Designing a minibinder against a DUF4142 domain-containing protein

The target is a DUF4142 domain-containing protein from Hyphomicrobiales.

Target sequence: MSRTPHLPRLATAAVLALGIAAGPMPLAAQPQTQPPTQAPVTGSLSGTAFVEQAGTSGLFEIEAAKLARDKSTSSAIRAFADEMIKDHQAMAADLKAATGQARGEFTLPGQLTPTRQTLMDRLTAEPKGAGFDRLYVETQIQAHRAAVGIFTAYASDGDQTALRAFAERYVPLLQTHLDHALALKG

Starting binder sequence: DDEEELEEEAKKIIKELMEAADRLAKGEDKEENMAKIKELVSKLKELEKKSPNIVEPTFERDEDGNKIPISVLPILEFFLSLFKAAR

The predicted pose of the binder on its target:
């Protein structure tokens, strides 16, 4: 009878998102060029989990930024939102390309995880104005902190070479996005 | 009670996990923080075996009474999902 009602359960949501990827993926050319026959697991972190997290994060960023372009009256926030749409669309295209180079079958997510859907719902419900602006900026700070951590971890210990290269490529951009969001807060 | 003790242990581990994930996100001591994260996740897995609902996302308050931010959940969710596939 011993539920622990005060303790969070992390189980929740499969992490999913939309895939559009573009970018210089250094698929380090192996001298043998044997695409499907070798499945070296180079690290312990699941590429499936990474693709789900990276994909759903990108979908969230694009949709949240579209909302910010509509609801924010701050030119700085709208410029940031334009940056988010452009960069995360490019990252999504690169992610898709990277999954095509990875060993195995990877399904790019088509919808937000429950956790990210909850954040999106809060943004949607927030009235246009300063309250929306504060919520959007805070959300962007925390989403990009998560993304930097996720990409850094996967680049370090991920199990798919092509996906590790993708993650490593984009850590600096995600850090730049975080810095820009922090500057908007003040 | 044993549940309260496990709950307090889980909260402490989750707090340390969030701190290590934050340092990793800042690019600080990458190898050390990855190792710390793996250790903490392993501890949470052991606690979950003893009480299957001990690790659950919530908007409950931390030890200081502050609500745990919902944005931290994606970091925890990711790291836990990465280690769930241990065979």
């Amino acid at each position: 009878m011993s539920r622990t009602p005060h303790l969070p359960r992390l189980a929740t949501a499969a992490v999913l998102a939309l895939g559009i990827a573009a970018g210089p993926m250094p698929l380090a050319a192996q001298p043998q060029t044997q695409p499907p026959t070798q499945a070296p697991v180079t690290g312990s972190l699941s590429g499936t989990a990474f693709v789900e997290q990276a994909g759903t994060s990108g979908l969230f960023e694009i949709e949240a930024a579209k909302l910010a372009r509509d609801k924010s009256t701050s030119s700085a926030i709208r410029a940031f939102a334009d940056e988010m749409i452009k960069d995360h669309q490019a990252m999504a295209a690169d992610l898709k390309a990277a999954t095509g180079q990875a060993r195995g079958e990877f399904t790019l997510p088509g919808q937000l995880t429950p956790t990210r859907q909850t954040l999106m719902d809060r943004l949607t419900a927030e009235p246009k104005g300063a309250g929306f602006d504060r919520l959007y900026v805070e959300t962007q700070i925390q989403a990009h902190r998560a993304a930097v951590g996720i990409f850094t971890a996967y680049a370090s210990d991920g199990d798919q070479t092509a996906l590790r290269a993708f993650a490593e490529r984009y850590v600096p951009l995600l850090q730049t996005h975080l810095d820009h969001a922090l500057a908007l807060k003040g | 009670d044993d549940e309260e003790e496990l709950e307090e242990e889980a909260k402490k581990i989750i707090k340390e996990l969030m701190e290590a994930a934050d340092r990793l996100a800042k690019g600080e001591d990458k190898e050390e923080n990855m190792a710390k994260i793996k250790e903490l996740v392993s501890k949470l897995k052991e606690l979950e075996k003893k009480s299957p609902n001990i690790v659950e996302p919530t908007f409950e308050r931390d030890e200081d009474g502050n609500k745990i931010p919902i944005s931290v959940l994606p970091i925890l969710e990711f790291f836990l999902s990465l280690f769930k596939a241990a065979r």

All structures and binding effects described here are computed predictions, and none is an experimental result.

Round 1 changes binder leucine 76 to valine and leucine 82 to valine, and computed binding goes up. The starting design has no reliable docked arrangement, but this variant does, with Val82 in helix 4 resting against target Leu45 and Ala49. Val76 makes no lasting target contact. A compact hydrophobic group plausibly suits that nonpolar patch, though either substitution could be responsible. This becomes the parent sequence, on which further changes are built.

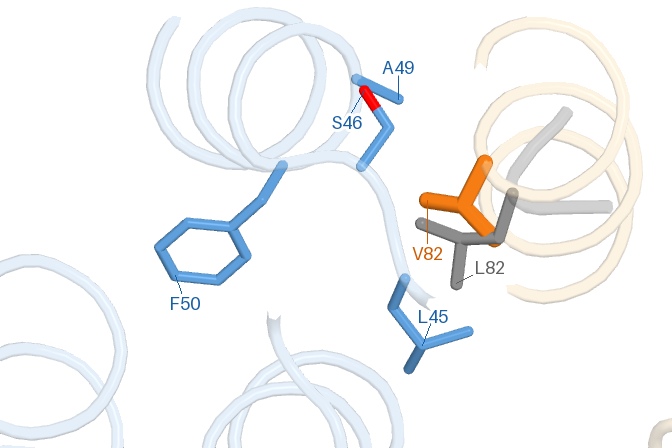
Leucine 82 to valine near target Leu45, Ala49 and Phe50, with the old side chain gray, the new one orange and target residues blue. The close-ups each come from a single predicted structure, whose polar contacts are dashed; the text counts only contacts that most of the models share.

Round 2, methionine 34 to lysine with valine 72 to phenylalanine, is predicted to impair binding. Met34 in helix 2 lies against target Leu45 and Ala153, while Val72 has no stable contact. The variant no longer docks convincingly, perhaps because of the charge beside nonpolar residues or the added ring, and is dropped.

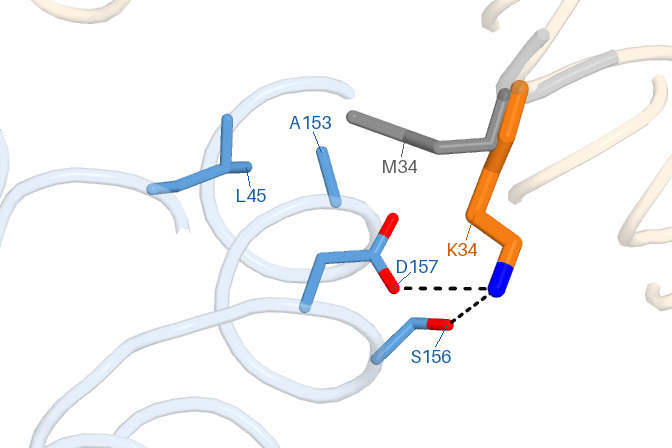
Methionine 34 to lysine near target Leu45, Ala153, Ser156 and Asp157.

Round 3 combines methionine 34 to lysine, isoleucine 68 to tryptophan and valine 82 to lysine. It ranks worse, with no dependable placement. In the parent sequence, loop residue Ile68 only grazes target Arg122, but Met34 and Val82 both cover target Leu45. Putting charges on that greasy side chain is a likely cost.

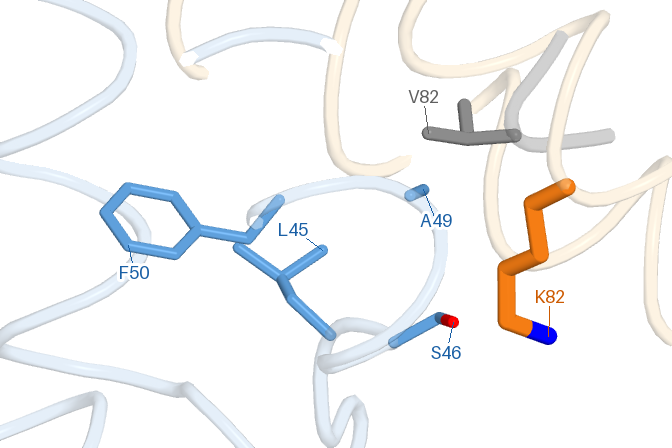
Valine 82 to lysine near target Leu45, Ala49 and Phe50.

In round 4, alanine 25 to serine leaves computed binding about the same. The binder shifts, yet this helix 1 residue touches target Val148 before and after, so a small hydroxyl seems tolerable. The parent sequence stays.

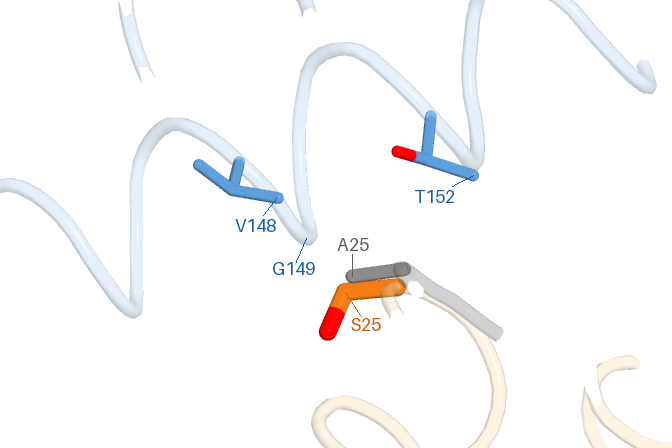
Alanine 25 to serine near target Val148, Gly149 and Thr152.

Round 5 takes alanine 25 to glutamate and isoleucine 75 to phenylalanine, and the calculation disfavors the pair. Ala25 sits on target Val148 and Ile75 on target Ala146 and Gly149, whereas the variant has no well-defined position. Those small target residues suggest a close approach, with little room for a carboxylate or a ring. Neither is kept.

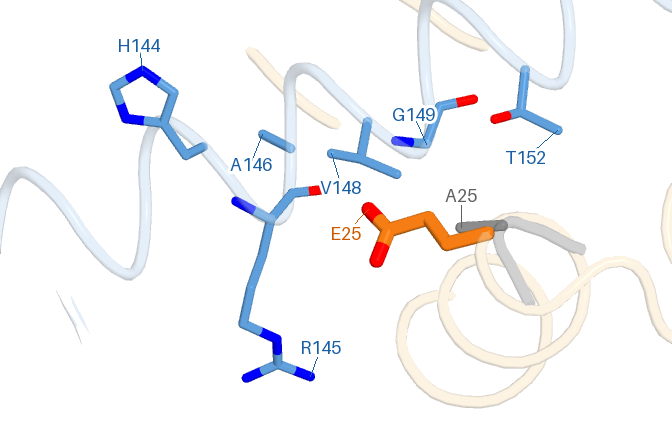
Alanine 25 to glutamate, overlaid on the earlier design's pose, near target Arg145, Val148 and Gly149.

With phenylalanine 78 to glutamine in round 6, computed binding goes up sharply. The helix 4 ring lies against target Phe50, Gln53 and Ile150. Glutamine retains Gln53 and Ile150 and adds a hydrogen bond to target Ser57. The binder also repositions: its Asp22 reaches target Arg145, Met34 reaches Ser156 and Ile70 reaches Leu119, while Val82 leaves Ala49. A slimmer, flexible side chain probably lets the whole face settle on this partly polar site. This is the new parent sequence.

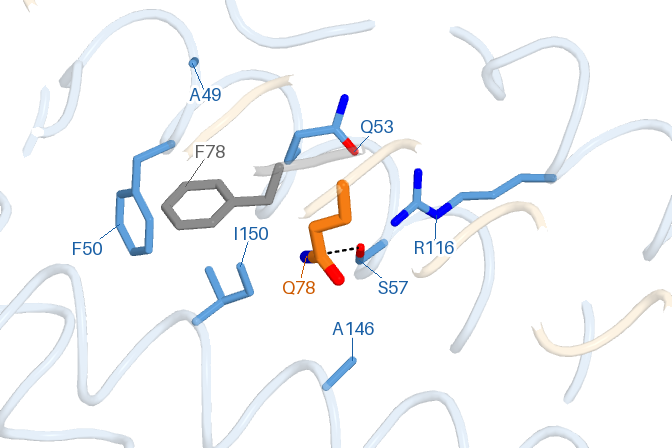
Phenylalanine 78 to glutamine near target Phe50, Gln53, Ser57 and Ile150.

Round 7 introduces methionine 18 to glutamine, alanine 25 to serine, leucine 73 to isoleucine and proline 74 to glycine. The set is predicted to weaken binding greatly, and reliable docking is lost. In the retained parent sequence, Met18 brushes target Gln142, Ala25 meets Arg145 and Val148, Leu73 meets Thr115, and Pro74 spans Thr115, Arg116 and Leu119. Glycine removes that ring and loosens the backbone, making it a reasonable but unproven suspect.

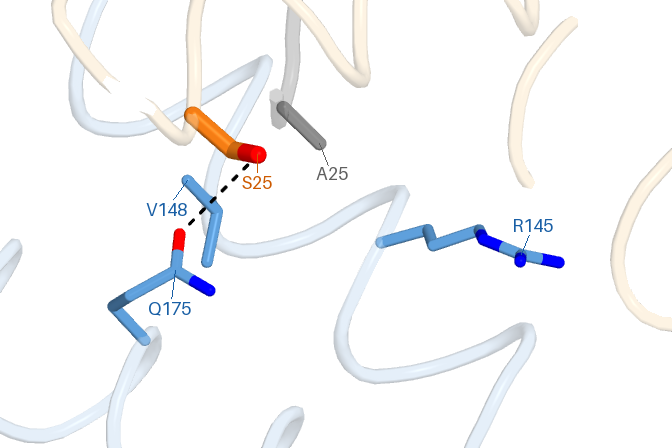
Alanine 25 to serine near target Arg145, Val148 and Gln175.

Round 8 brings lysine 11 to leucine, lysine 30 to valine, methionine 34 to isoleucine and isoleucine 75 to valine, and is predicted to strengthen binding. Position 11 stays off the interface, and position 30 keeps target Thr152. Ile34 holds target Ala153 but gives up Ser156, while Val75 holds Gln142 and Ala146 but gives up Ala143. The contacts offer no clear explanation, although compact branched side chains may fit this close surface well. All four are carried forward.

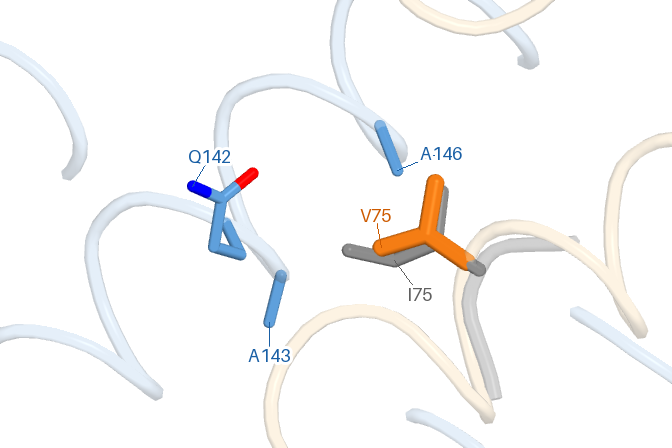
Isoleucine 75 to valine near target Gln142, Ala143 and Ala146.

For round 9, alanine 25 to serine, isoleucine 34 to lysine and proline 74 to valine, computed binding goes down. Positions 25 and 74 keep their partners, and Lys34 even adds a hydrogen bond to target Ser156 and a salt bridge to Asp157. However, binder Val30 loses target Thr152, Lys38 loses its hydrogen bond to Ser44, and Glu77 stops packing against Thr115. The new polar pairs apparently fail to offset the other changes, and the variant is set aside.

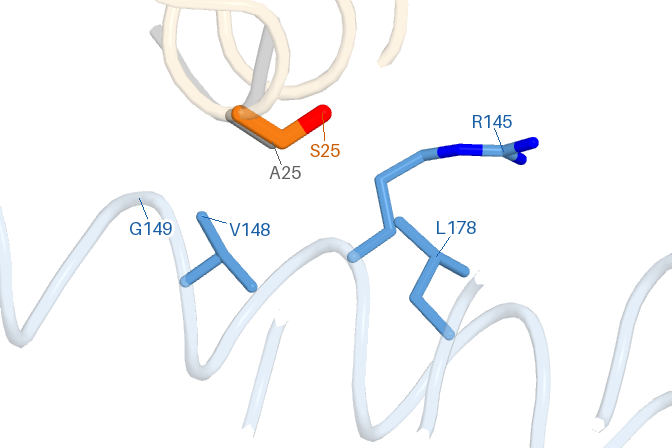
Alanine 25 to serine near target Arg145, Val148 and Gly149.

Round 10, alanine 25 to isoleucine plus valine 82 to leucine, ranks about level. Ile25 keeps target Arg145 and Val148. Leu82 keeps target Leu45 and Ile150 and trades Gln53 for Ala49 and Phe50. Elsewhere, binder Gln78 gains a hydrogen bond to target Arg116 and Ile34 touches Asp157, while Asp22 loses Arg145 and Leu73 loses Thr115. Gains and losses seem to cancel, so the parent sequence stands.

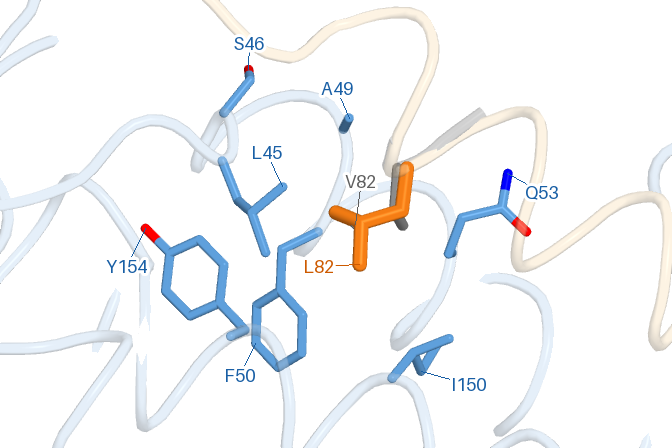
Valine 82 to leucine near target Leu45, Ala49, Phe50 and Ile150.

Leucine 73 to phenylalanine and valine 75 to leucine, in round 11, are predicted to impair binding. Phe73 lets go of target Thr115, and Leu75 keeps Ala146 but loses Gln142. Binder Asp22 and Ala25 both leave target Arg145, and Val72 leaves Gln142, despite new contacts from Gln78 to Arg116 and Ser81 to Gln53. The larger side chains may pry this edge away, and are not adopted.

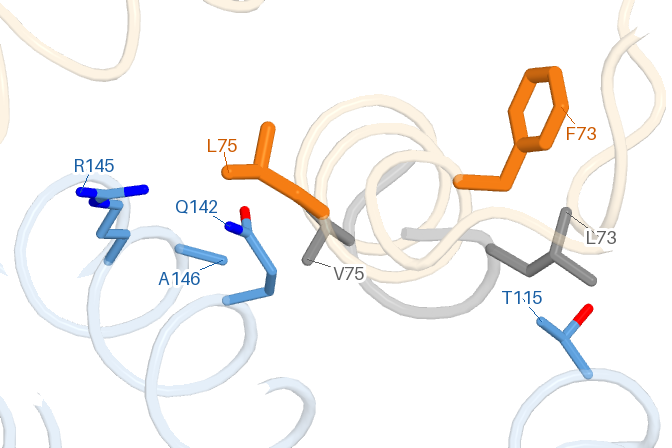
Valine 75 to leucine and leucine 73 to phenylalanine near target Thr115, Gln142 and Ala146.

Round 12 tries isoleucine 70 to valine, glutamine 78 to glycine and valine 82 to threonine, with little change in computed binding. Val70 keeps target Leu119 and Arg122 but loses Thr118, Gly78 hardly reaches Gln53 and Ile150, and Thr82 retains only Ile150. Since even glycine is tolerated here, the round 6 gain may owe more to removing the ring than to adding the amide. Nothing is carried forward.

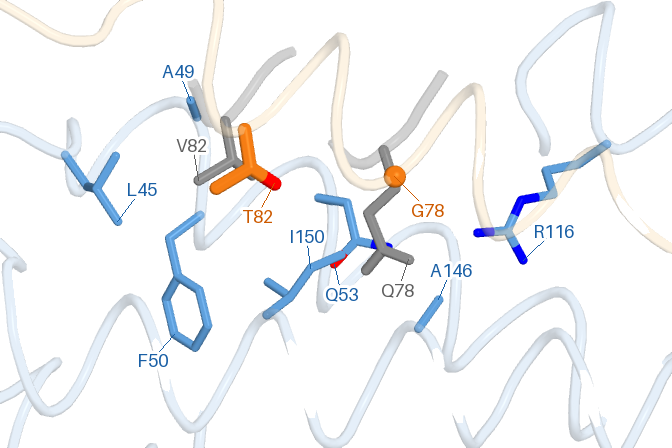
Valine 82 to threonine and glutamine 78 to glycine near target Leu45, Gln53 and Ile150.

In round 13, valine 55 to leucine and glutamine 78 to methionine make no appreciable difference to the ranking. Position 55 in helix 3 stays clear of the target. Met78 keeps target Gln53 and Ile150 and adds Ala146, suggesting that a flexible nonpolar chain serves equally well. The parent sequence is unchanged.

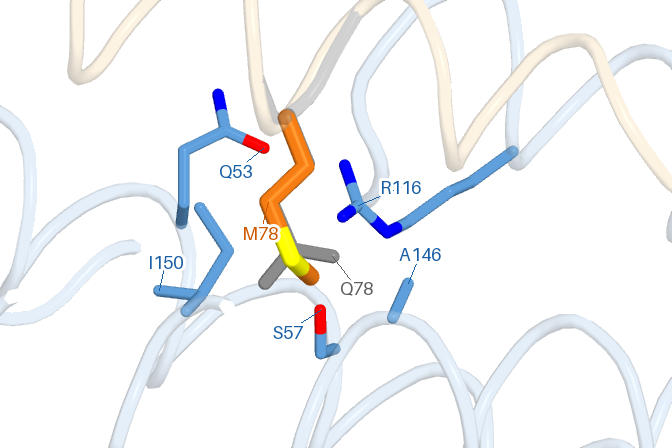
Glutamine 78 to methionine near target Gln53, Ala146 and Ile150.

Round 14 pairs glutamate 77 to glutamine with glutamine 78 to leucine, and the calculation is roughly indifferent. Gln77 still touches target Thr115, but the hydrogen bonds to Thr113 and Thr115 and the salt bridge to Arg116 disappear. Leu78 adds target Ala146. Either those polar links contribute little or the extra packing compensates, and neither substitution is kept.

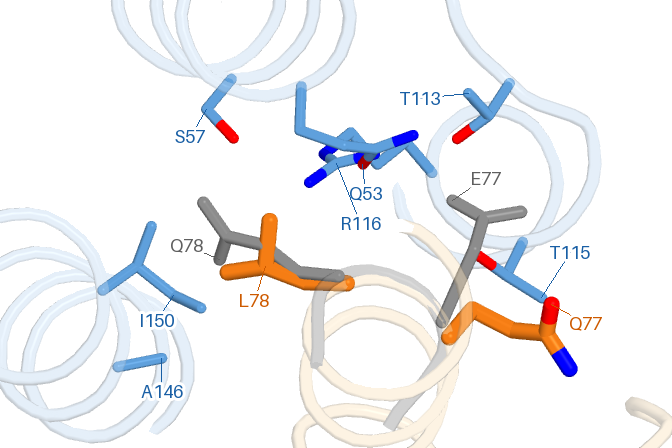
Glutamine 78 to leucine and glutamate 77 to glutamine near target Gln53, Thr115, Arg116 and Ala146.

Round 15 makes glutamate 19 to lysine, lysine 45 to glutamate and proline 57 to arginine, and is favored by the calculation. These binder positions, in helices 1, 2 and 3, have no persistent target contact before or after, so contacts cannot explain the result. Replacing a helical proline or redistributing charge might steady the fold. The variant becomes the parent sequence.

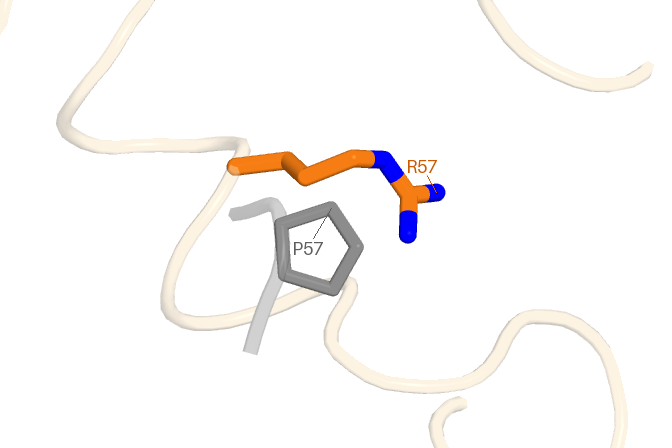
Proline 57 to arginine, with no target residue close enough to be shown.

Round 16 changes leucine 24 to glutamine, glutamine 78 to leucine and valine 82 to glutamine, and ranks worse. Gln24 stays on target Gly149 and adds a hydrogen bond to Thr152, while Leu78 gains Ala146 but loses the bond to Ser57. Gln82 moves from target Gln53 and Ile150 to Leu45 and Phe50, bonding to the Ser46 backbone. Binder Val30 loses target Thr152 and Pro74 loses Thr115, though some contacts form elsewhere. As Leu78 was tolerated in round 14, the two new amides in place of hydrophobic groups are the likelier cost. The variant is discarded.

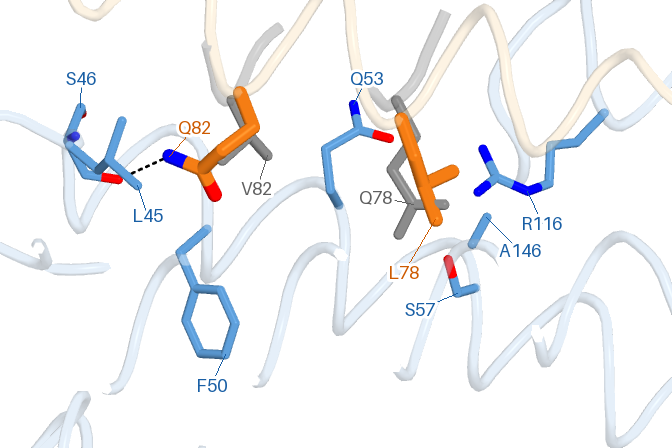
Valine 82 to glutamine and glutamine 78 to leucine near target Leu45, Ser46, Phe50 and Gln53.

The best design comes from round 15 and carries the substitutions of rounds 1, 6, 8 and 15. It ranks far above the start, with a confidently predicted interface.

Final binder sequence: DDEEELEEEALKIIKELMKAADRLAKGEDVEENIAKIKELVSKLEELEKKSPNIVERTFERDEDGNKIPISVLPVVEQFLSVFKAAR

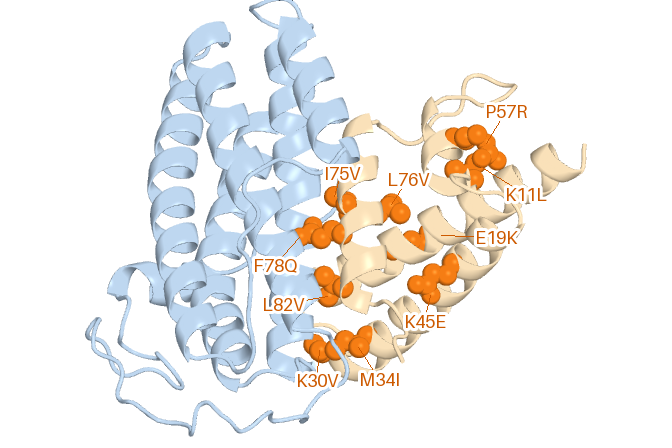
The final complex, with the target pale blue, the binder pale orange and side chains that differ from the start as orange spheres.

Against this target, the predictions favor a close-fitting, largely nonpolar face centered on binder helix 4. Ile70, Leu73 and Pro74 cover the target region around Thr115, Arg116 and Leu119, compact Val75 meets Gln142 and Ala146, and Phe79, Val82 and Phe83 cover Ala146, Ile150, Leu45 and Ala153. At binder position 78, facing target Gln53 and Ile150, glutamine is clearly preferred to phenylalanine, and other nonaromatic residues appear acceptable.

From helices 1 and 2, the favored design places aliphatic Leu24, Ala25, Val30 and Ile34 along the target stretch from Val148 to Ala153, flanked by salt bridges from binder Asp22 to target Arg145 and from Lys38 to Asp157. The calculations argue against a ring at binder position 78 and, less firmly because the substitutions came in groups, against extra bulk at 73 and 75, replacing Pro74, lysine at 34, glutamate at 25, and long polar side chains at 24 and 82.